Target, a Rieske [2Fe-2S] domain-containing protein from Bacteroidota: MDRKNFIKTCGFACIGGAVLSPLLQGCATADHYVKADTKGNILVIKKAEFIKTGGSGKASYHKYVILKNQQFGFPICIYRFAADEYTALLMRCTHKGCEVKPQGDFLVCPCHGSEFTNRGVVQSAPAQENLKAFIIKTDNENIYIQV

Starting antibody Fv, with VH and VL each numbered sequentially: VH: QVQLQESGAELVRPGASVKLSCKASGYTFLNDVMNWVKQRPGQGLEWIGNIQPGYGETNYNQKFKDKATLTVDKSSNTAYIQLSSPTSEDSAVYYCTRWYNKYDYWGQGTTLTVSA VL: DIQLTQSPALMSASPGEKVTMTCSASSSVIFFYWYQQKPRSSPKPWIYLASNLYSGVPARFSGSGSGTSYSLTISSMEAEDAATYYCQQETELLWTFGGGTKLELK

Predicted starting complex, target first:
């Protein structure tokens, strides 16, 4: 769905004065949120959380998932690059501490427009430092995030 | 391909500070931890400590806290271990090693000989 | 500090023989590894996260265990398996190695 079609679809859904059901999630596209198991200072997420449902039988993966957690005051964005290649980024902008938002292959701070790569590398001012990246280990089934 | 290239063998006199290097290639350091391991001839493996290249944060085995200093140069993707006041007990092979997701990469080792 | 105790320190096995060596931790650990080392070579990663073989490790090797008790098993000894095996744990980015088990061909 391109931006023009997305805007038109969401506009029509709101004209009737009613909040439409979750069946119109395409207009209010939510990121994919996951929960982790906790073992001490380790957060454990299944690799299967990246698998998109309802595919044509071919493997299709979310580019990223978002882990809500209370421990840091900000969510963690986990990008998938390959079966054994992930990056876990604290979604706290390094300029003034606003929550950054993933925008496909990069993250944007809504407060002052700082941009970061999907590996957390700062790309645009006013931020001057990379996002916090957590150390990750993986096995065949799990992603272990060391917090 | 990720590779760790360590500096060449060193022969030093006791007390002469020495700095060994480990150059990483083939990947970014953002979510990495570089570990250093010592092995004396005919003996087992000893963990010295580690450094997180993105942040410069270090952890040391208490045994090596006053012996080793770990640093990084992010622009060259190179990690360093500096050994203060070497003695014959510091004669060993020094390995750098890093963990990346499920892969554990080791350098080839640097032999340090401390002789009078 | 978490201590790892490997047992036995030295063992011999004939070709075809089943080999089992152990590693005990002084407290429970999560990240646990095995390395194979031959003379004049760097340690080779062998088993990660207790039970997963690295690529290129023969299927006759297996790892098991959790918490404080871990083992490495060779289902049928081959001459190339003669080496020293080290266990290793990581807790809060701190590493500990076991003392090693030297496996000799009999």
């Amino acid at each position: 769905m391109d931006r023009k079609n997305f805007i038109k679809t969401c506009g029509f859904a709101c004209i009737g004065g009613a909040v439409l059901s979750p069946l119109l999630q395409g207009c209010a596209t939510a990121d994919h949120y996951v929960k982790a198991d906790t073992k001490g200072n380790i957060l454990v997420i299944k690799k299967a959380e990246f698998i998109k449902t309802g595919g044509s039988g071919k493997a299709s993966y979310h580019k990223y998932v978002i882990l809500k957690n209370q421990q840091f005051g900000f969510p963690i964005c986990i990008y998938r690059f390959a079966a054994d290649e992930y990056t876990a980024l604290l979604m706290r902008c390094t300029h003034k501490g606003c929550e950054v938002k993933p925008q496909g292959d990069f993250l944007v701070c809504p407060c002052h427009g700082s941009e970061f790569t999907n590996r957390g590398v700062v790309q645009s001012a006013p931020a001057q430092e990379n996002l916090k990246a957590f150390i990750i280990k993986t096995d065949n089934e799990n992603i272990y995030i060391q917090v | 391909q990720v590779q760790l290239q360590e500096s060449g063998a060193e022969l030093v006199r006791p007390g002469a500070s020495v700095k060994l290097s480990c150059k990483a290639s083939g990947y970014t350091f953002l979510n990495d931890v570089m570990n250093w391991v010592k092995q004396r001839p005919g003996q087992g493996l000893e963990w010295i400590g580690n450094i997180q290249p993105g942040y410069g944060e270090t952890n040391y085995n208490q045994k090596f806290k006053d012996k080793a200093t770990l640093t990084v140069d992010k622009s060259s993707n190179t990690a360093y271990i500096q050994l203060s006041s070497p003695t014959s007990e510091d004669s060993a092979v020094y390995y750098c090693t890093r963990w990346y997701n499920k892969y554990d990469y080791w350098g080839q080792g640097t032999t340090l000989t401390v002789s009078a | 500090d978490i201590q790892l105790t490997q047992s036995p320190a030295l063992m011999s096995a004939s070709p075809g023989e089943k080999v089992t060596m152990t590693c005990s931790a002084s407290s429970s650990v999560i990240f646990f590894y095995w390395y194979q080392q031959k003379p004049r070579s760097s340690p080779k990663p062998w088993i990660y996260l207790a039970s997963n073989l690295y690529s290129g490790v023969p299927a006759r090797f297996s790892g098991s265990g959790s918490g404080t008790s871990y083992s490495l098993t060779i289902s049928s000894m081959e001459a190339e398996d003669a080496a020293t095996y080290y266990c290793q744990q990581e807790t809060e980015l701190l590493w500990t190695f076991g003392g090693g088990t030297k496996l000799e061909l009999k």

Every structure and effect described here is a computed prediction, not a measurement.

What happens when VH V33T, Y55I, N101G and Y103H come together? VH V33 rests on target I135, and VH Y55 lies against target K132 while hydrogen-bonding to the backbone of L131 and A133. VH N101 contacts target D84 and T138, and VH Y103 grazes D84.

Prediction: Computed binding is about unchanged, and the running best stays. VH I55 has no steady contact, and the other new residues only brush the target. The contacts do not explain why these losses cost so little.

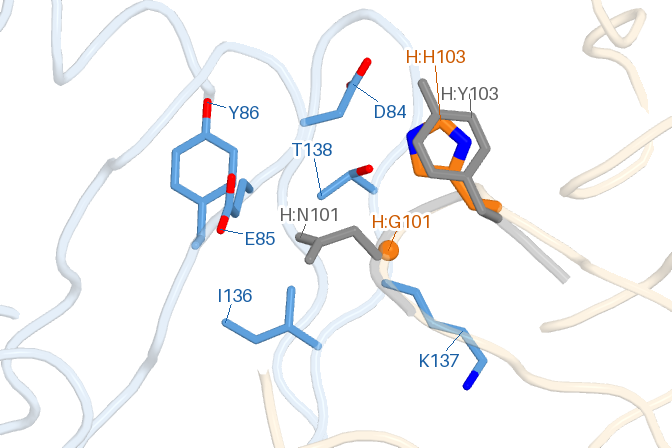
VH N101G and Y103H near target D84, I136 and T138, with old side chains gray, new ones orange and target residues blue. Here and below, any dashes link polar atoms that lie close in one sampled model; the text follows the consensus of the predictions, so the two can differ.

What does VL Y33D do, replacing a tyrosine that only grazes target K137?

Prediction: The candidate ranks far lower. The aspartate finds no steady partner, and VH N101 loses its contact with target D84. The ring may support neighboring binder loops in a way a small, charged side chain cannot.

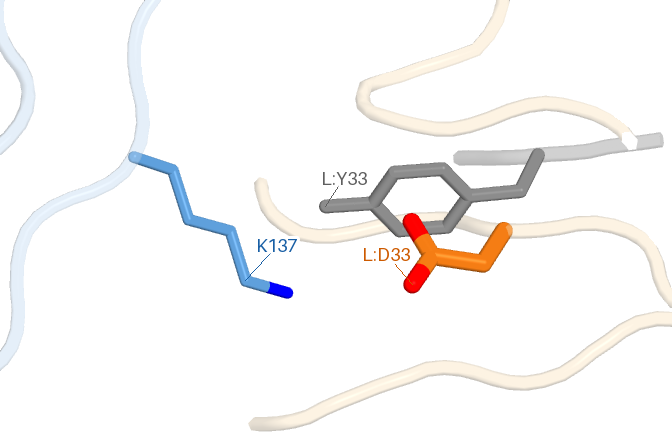
VL Y33D beside target K137.

How does VH L30T fare, given that the leucine sits against target V121?

Prediction: It is expected to hurt. The threonine hydrogen-bonds to target N130, but this probably does not repay the lost hydrophobic contact.

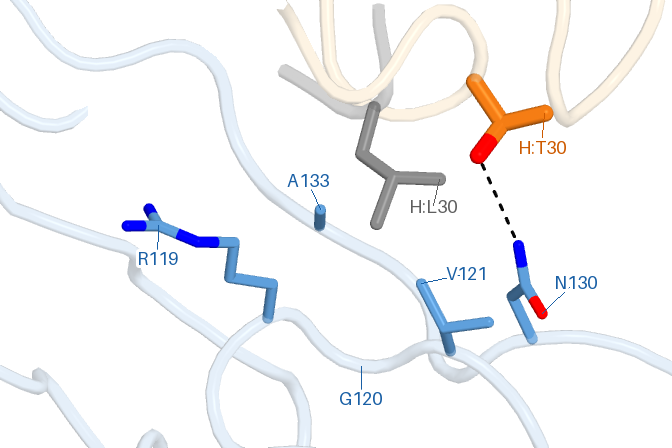
VH L30T near target V121 and N130.

What about VH Y27N, W99E and K102Y with VL F31V? VH Y27 has no steady contact, VH W99 leans on target K137, and VH K102 forms a salt bridge with target D84. VL F31 nestles among target I42, K137, Y144 and Q146.

Prediction: Computed binding goes down sharply, and the antibody cannot be placed reliably. Losing a salt bridge along with aromatic packing is a plausible cause, though no single mutation can be blamed.

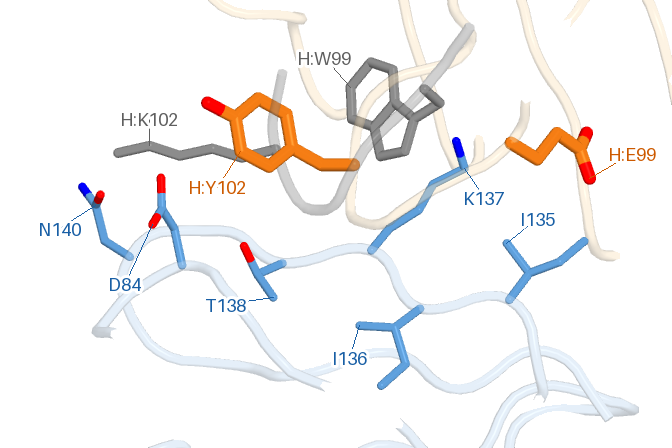
VH K102Y and W99E near target D84 and K137.

What follows from VL L93G, at a leucine that touches target I135?

Prediction: The candidate is predicted to bind far worse, with no dependable binding orientation. Glycine removes the hydrophobic side chain and may also loosen the loop.

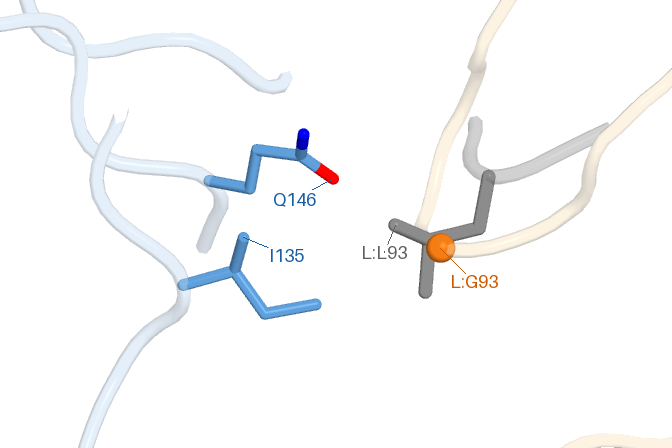
VL L93G beside target I135 and Q146.

What is the effect of VL E92D, which shortens a side chain hydrogen-bonded to target N41?

Prediction: Computed binding goes up, making this the running best. The aspartate keeps that bond, sits against N41 and also bonds to target Q146. That glutamine now touches VL L93 in place of VL F31 and E90. The shorter acid seems to fit these target amides more closely.

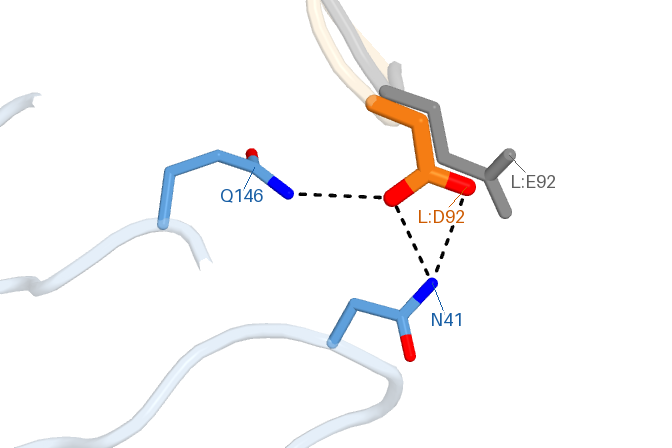
VL E92D with target N41 and Q146.

How does VH L30I combine with VL I30A, F31Y and Y33D? In the running best, VH L30 touches target R119, and VL I30 touches target K39 and I42. VL F31 meets target I42, K137 and Y144, while VL Y33 hydrogen-bonds to K137.

Prediction: This candidate ranks far lower, and its placement is uncertain. VL Y33D, already costly alone, may contribute, but the other mutations are not tested separately.

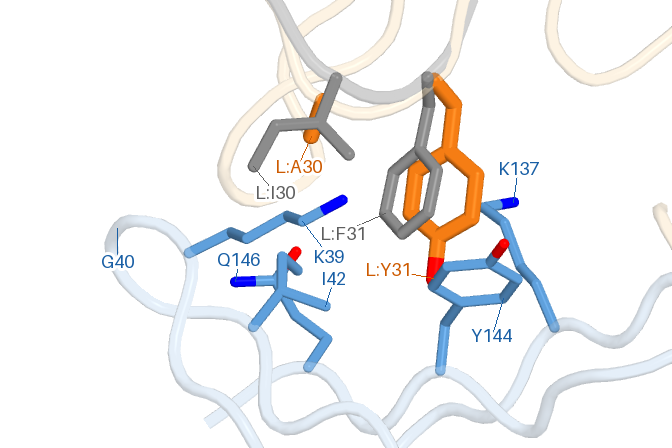
VL F31Y and I30A near target K39, I42 and Y144, with the candidate laid onto the earlier design's pose.

What if VH Y55S joins VL Y33W, D92E and L93E? VH Y55 contacts target K132 and the A133 backbone, and VL Y33 bonds to target K137. VL D92 bonds to target N41 and Q146, and VL L93 touches target I135 and Q146.

Prediction: The set is expected to hurt. VH S55 loses steady contact, and VL E92 only skims N41. VL W33 and E93 still reach K137 and I135, respectively, and VL E90 regains its bond to Q146. Undoing the favorable aspartate and putting a charge against hydrophobic I135 may both count against it.

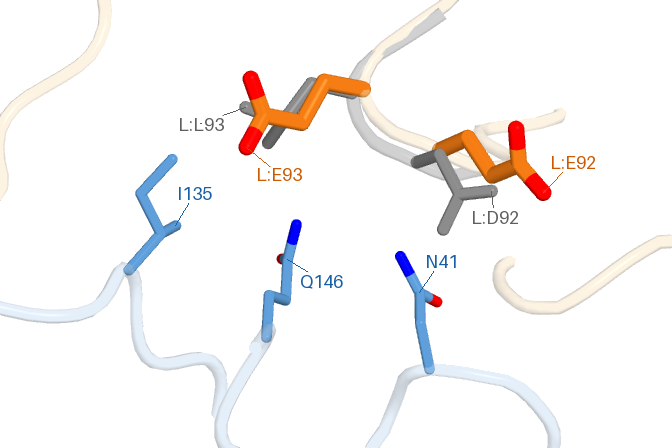
VL L93E and D92E near target N41, I135 and Q146.

What comes of VH D32F, Y55P and Y100S with VL E90Q? VH D32 grazes target I135, VH Y55 meets target K132 and A133, and VH Y100 hydrogen-bonds to target E85. VL E90 forms a salt bridge with target K137.

Prediction: Computed binding goes down steeply, and the antibody sits differently. VH F32 meets target Q103, F106 and V108, and VH S100 bonds to target E115. VL Q90 brushes target A125, while VH P55 has no steady partner. The new contacts apparently cannot replace the original polar network.

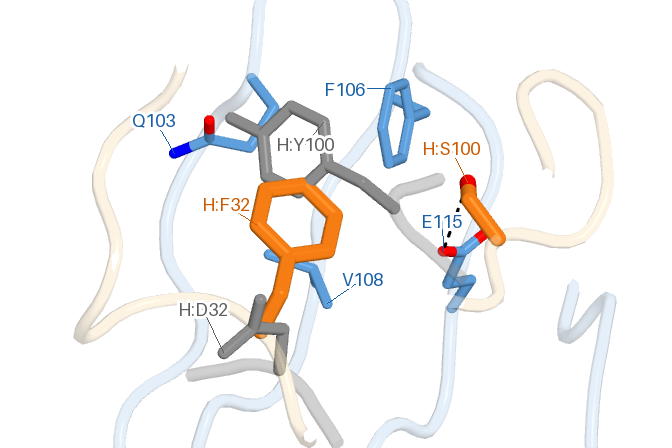
VH D32F and Y100S near target Q103, F106, V108 and E115, with the old binder laid onto the new pose.

How do VH N31W and Y103R fare alongside VL F31I and E90D? VH N31 rests on target A133, and VH Y103 skims target D84. VL F31 contacts target I42, K137 and Y144, and VL E90 pairs with K137.

Prediction: The candidate is predicted to bind much worse, and no reliable arrangement emerges. Crowding by tryptophan, loss of the phenyl ring or the acid's shorter reach could each contribute.

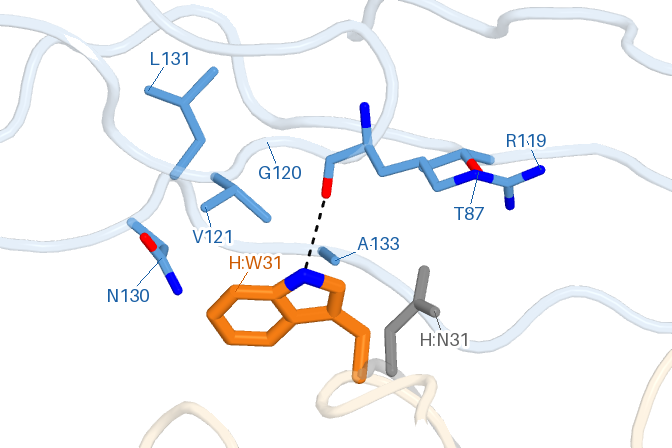
VH N31W near target V121, N130 and A133.

What does VH F29Y do at a position with no steady target contact?

Prediction: It ranks higher and joins VL E92D in the running best. The tyrosine hydrogen-bonds to target E85 and lies against target R119, although VL Y33 loses its bond to target K137. The added hydroxyl probably lets the ring engage this charged patch.

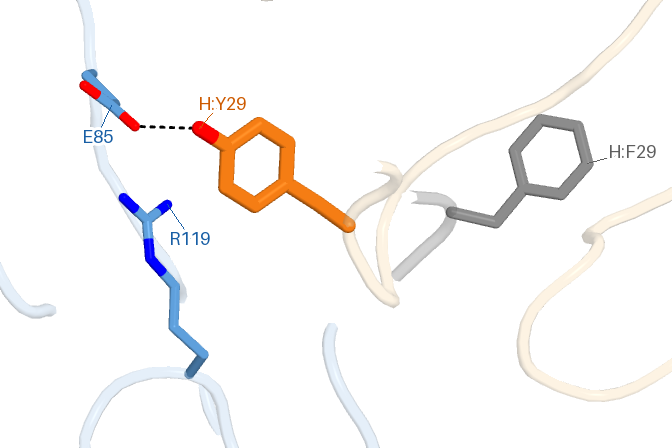
VH F29Y with target E85 and R119, the old binder laid onto the new pose.

And VH N31S, where the asparagine now touches target A133 and I135?

Prediction: It ranks about level, so the running best stays. Serine keeps the A133 contact, suggesting that the touch on I135 adds little.

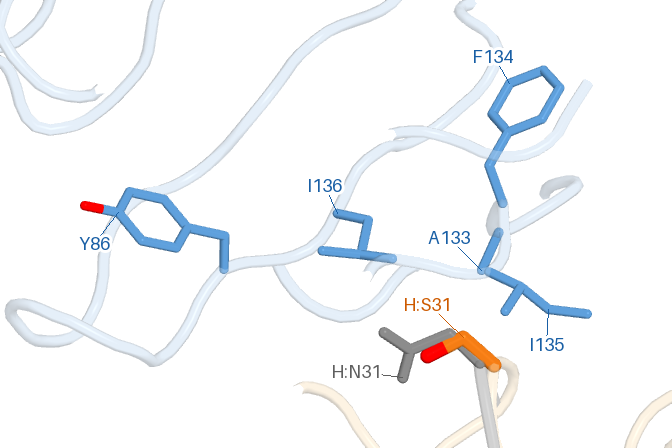
VH N31S near target A133 and I135.

What if VH N31S comes with VH W99Q, VH N101Q and VL Y54R? VH N31 touches target A133 and I135, and VH W99 leans on target K137. VH N101 contacts target D84 and E85, bonding to the D84 backbone. VL Y54 has no steady contact.

Prediction: The set is expected to help, and all its mutations enter the running best. VH Q101 lies against target E85, Y86 and I136 and bonds to the Y86 backbone. VH S31 touches only lightly, VH Q99 and VL R54 lack steady contacts, and VL Y48 leaves target D139. Glutamine's longer reach at VH 101 may explain the gain, but no candidate isolates it.

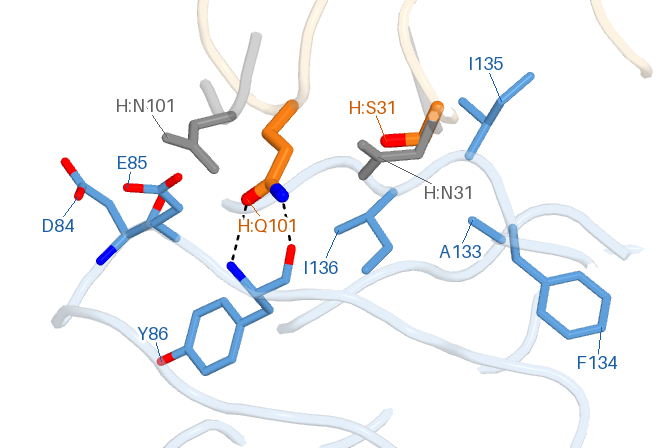
VH N101Q and N31S near target E85, Y86, A133 and I136.

How does VH S31V fare, replacing a serine that brushes target A133, F134 and I135?

Prediction: Computed binding goes down. Valine settles on A133 and VH Q99 bonds to target K137, but VH Y29, L30 and Y55 lose their packing against target R119, N130 and K132, respectively. The branched side chain may displace its neighbors.

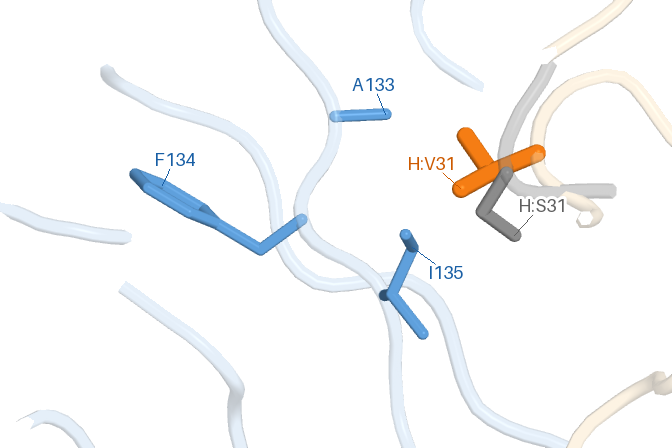
VH S31V beside target A133, F134 and I135.

Which design ranks highest overall? It carries VH F29Y, N31S, W99Q and N101Q with VL Y54R and E92D, and is predicted to bind far better than the start, with a confidently modelled interface.

Its sequence: VH: QVQLQESGAELVRPGASVKLSCKASGYTYLSDVMNWVKQRPGQGLEWIGNIQPGYGETNYNQKFKDKATLTVDKSSNTAYIQLSSPTSEDSAVYYCTRQYQKYDYWGQGTTLTVSA VL: DIQLTQSPALMSASPGEKVTMTCSASSSVIFFYWYQQKPRSSPKPWIYLASNLRSGVPARFSGSGSGTSYSLTISSMEAEDAATYYCQQETDLLWTFGGGTKLELK

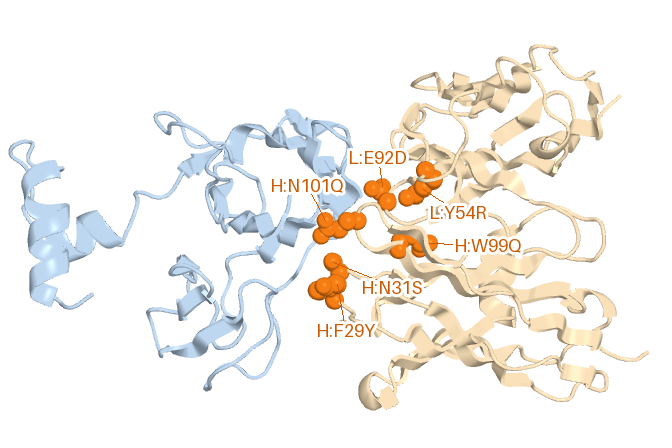
The final complex, with the target pale blue, the binder pale orange and side chains that differ from the start as orange spheres.

What does this target want from a binder? The predictions favor leucine at VL 93 against target I135 and at VH 30 near target V121. They also favor a short acid at VL 92 for target N41 and Q146, tyrosine at VH 29 by target R119, and a small polar residue at VH 31.

With less direct support, they favor VH Q101 reaching the target Y86 backbone, VL F31 against target I42 and Y144, and salt bridges from VL E90 to target K137 and VH K102 to target D84.

They disfavor glycine at VL 93, threonine at VH 30, valine at VH 31 and aspartate at VL 33, where tyrosine is worth keeping despite its light contact with the target.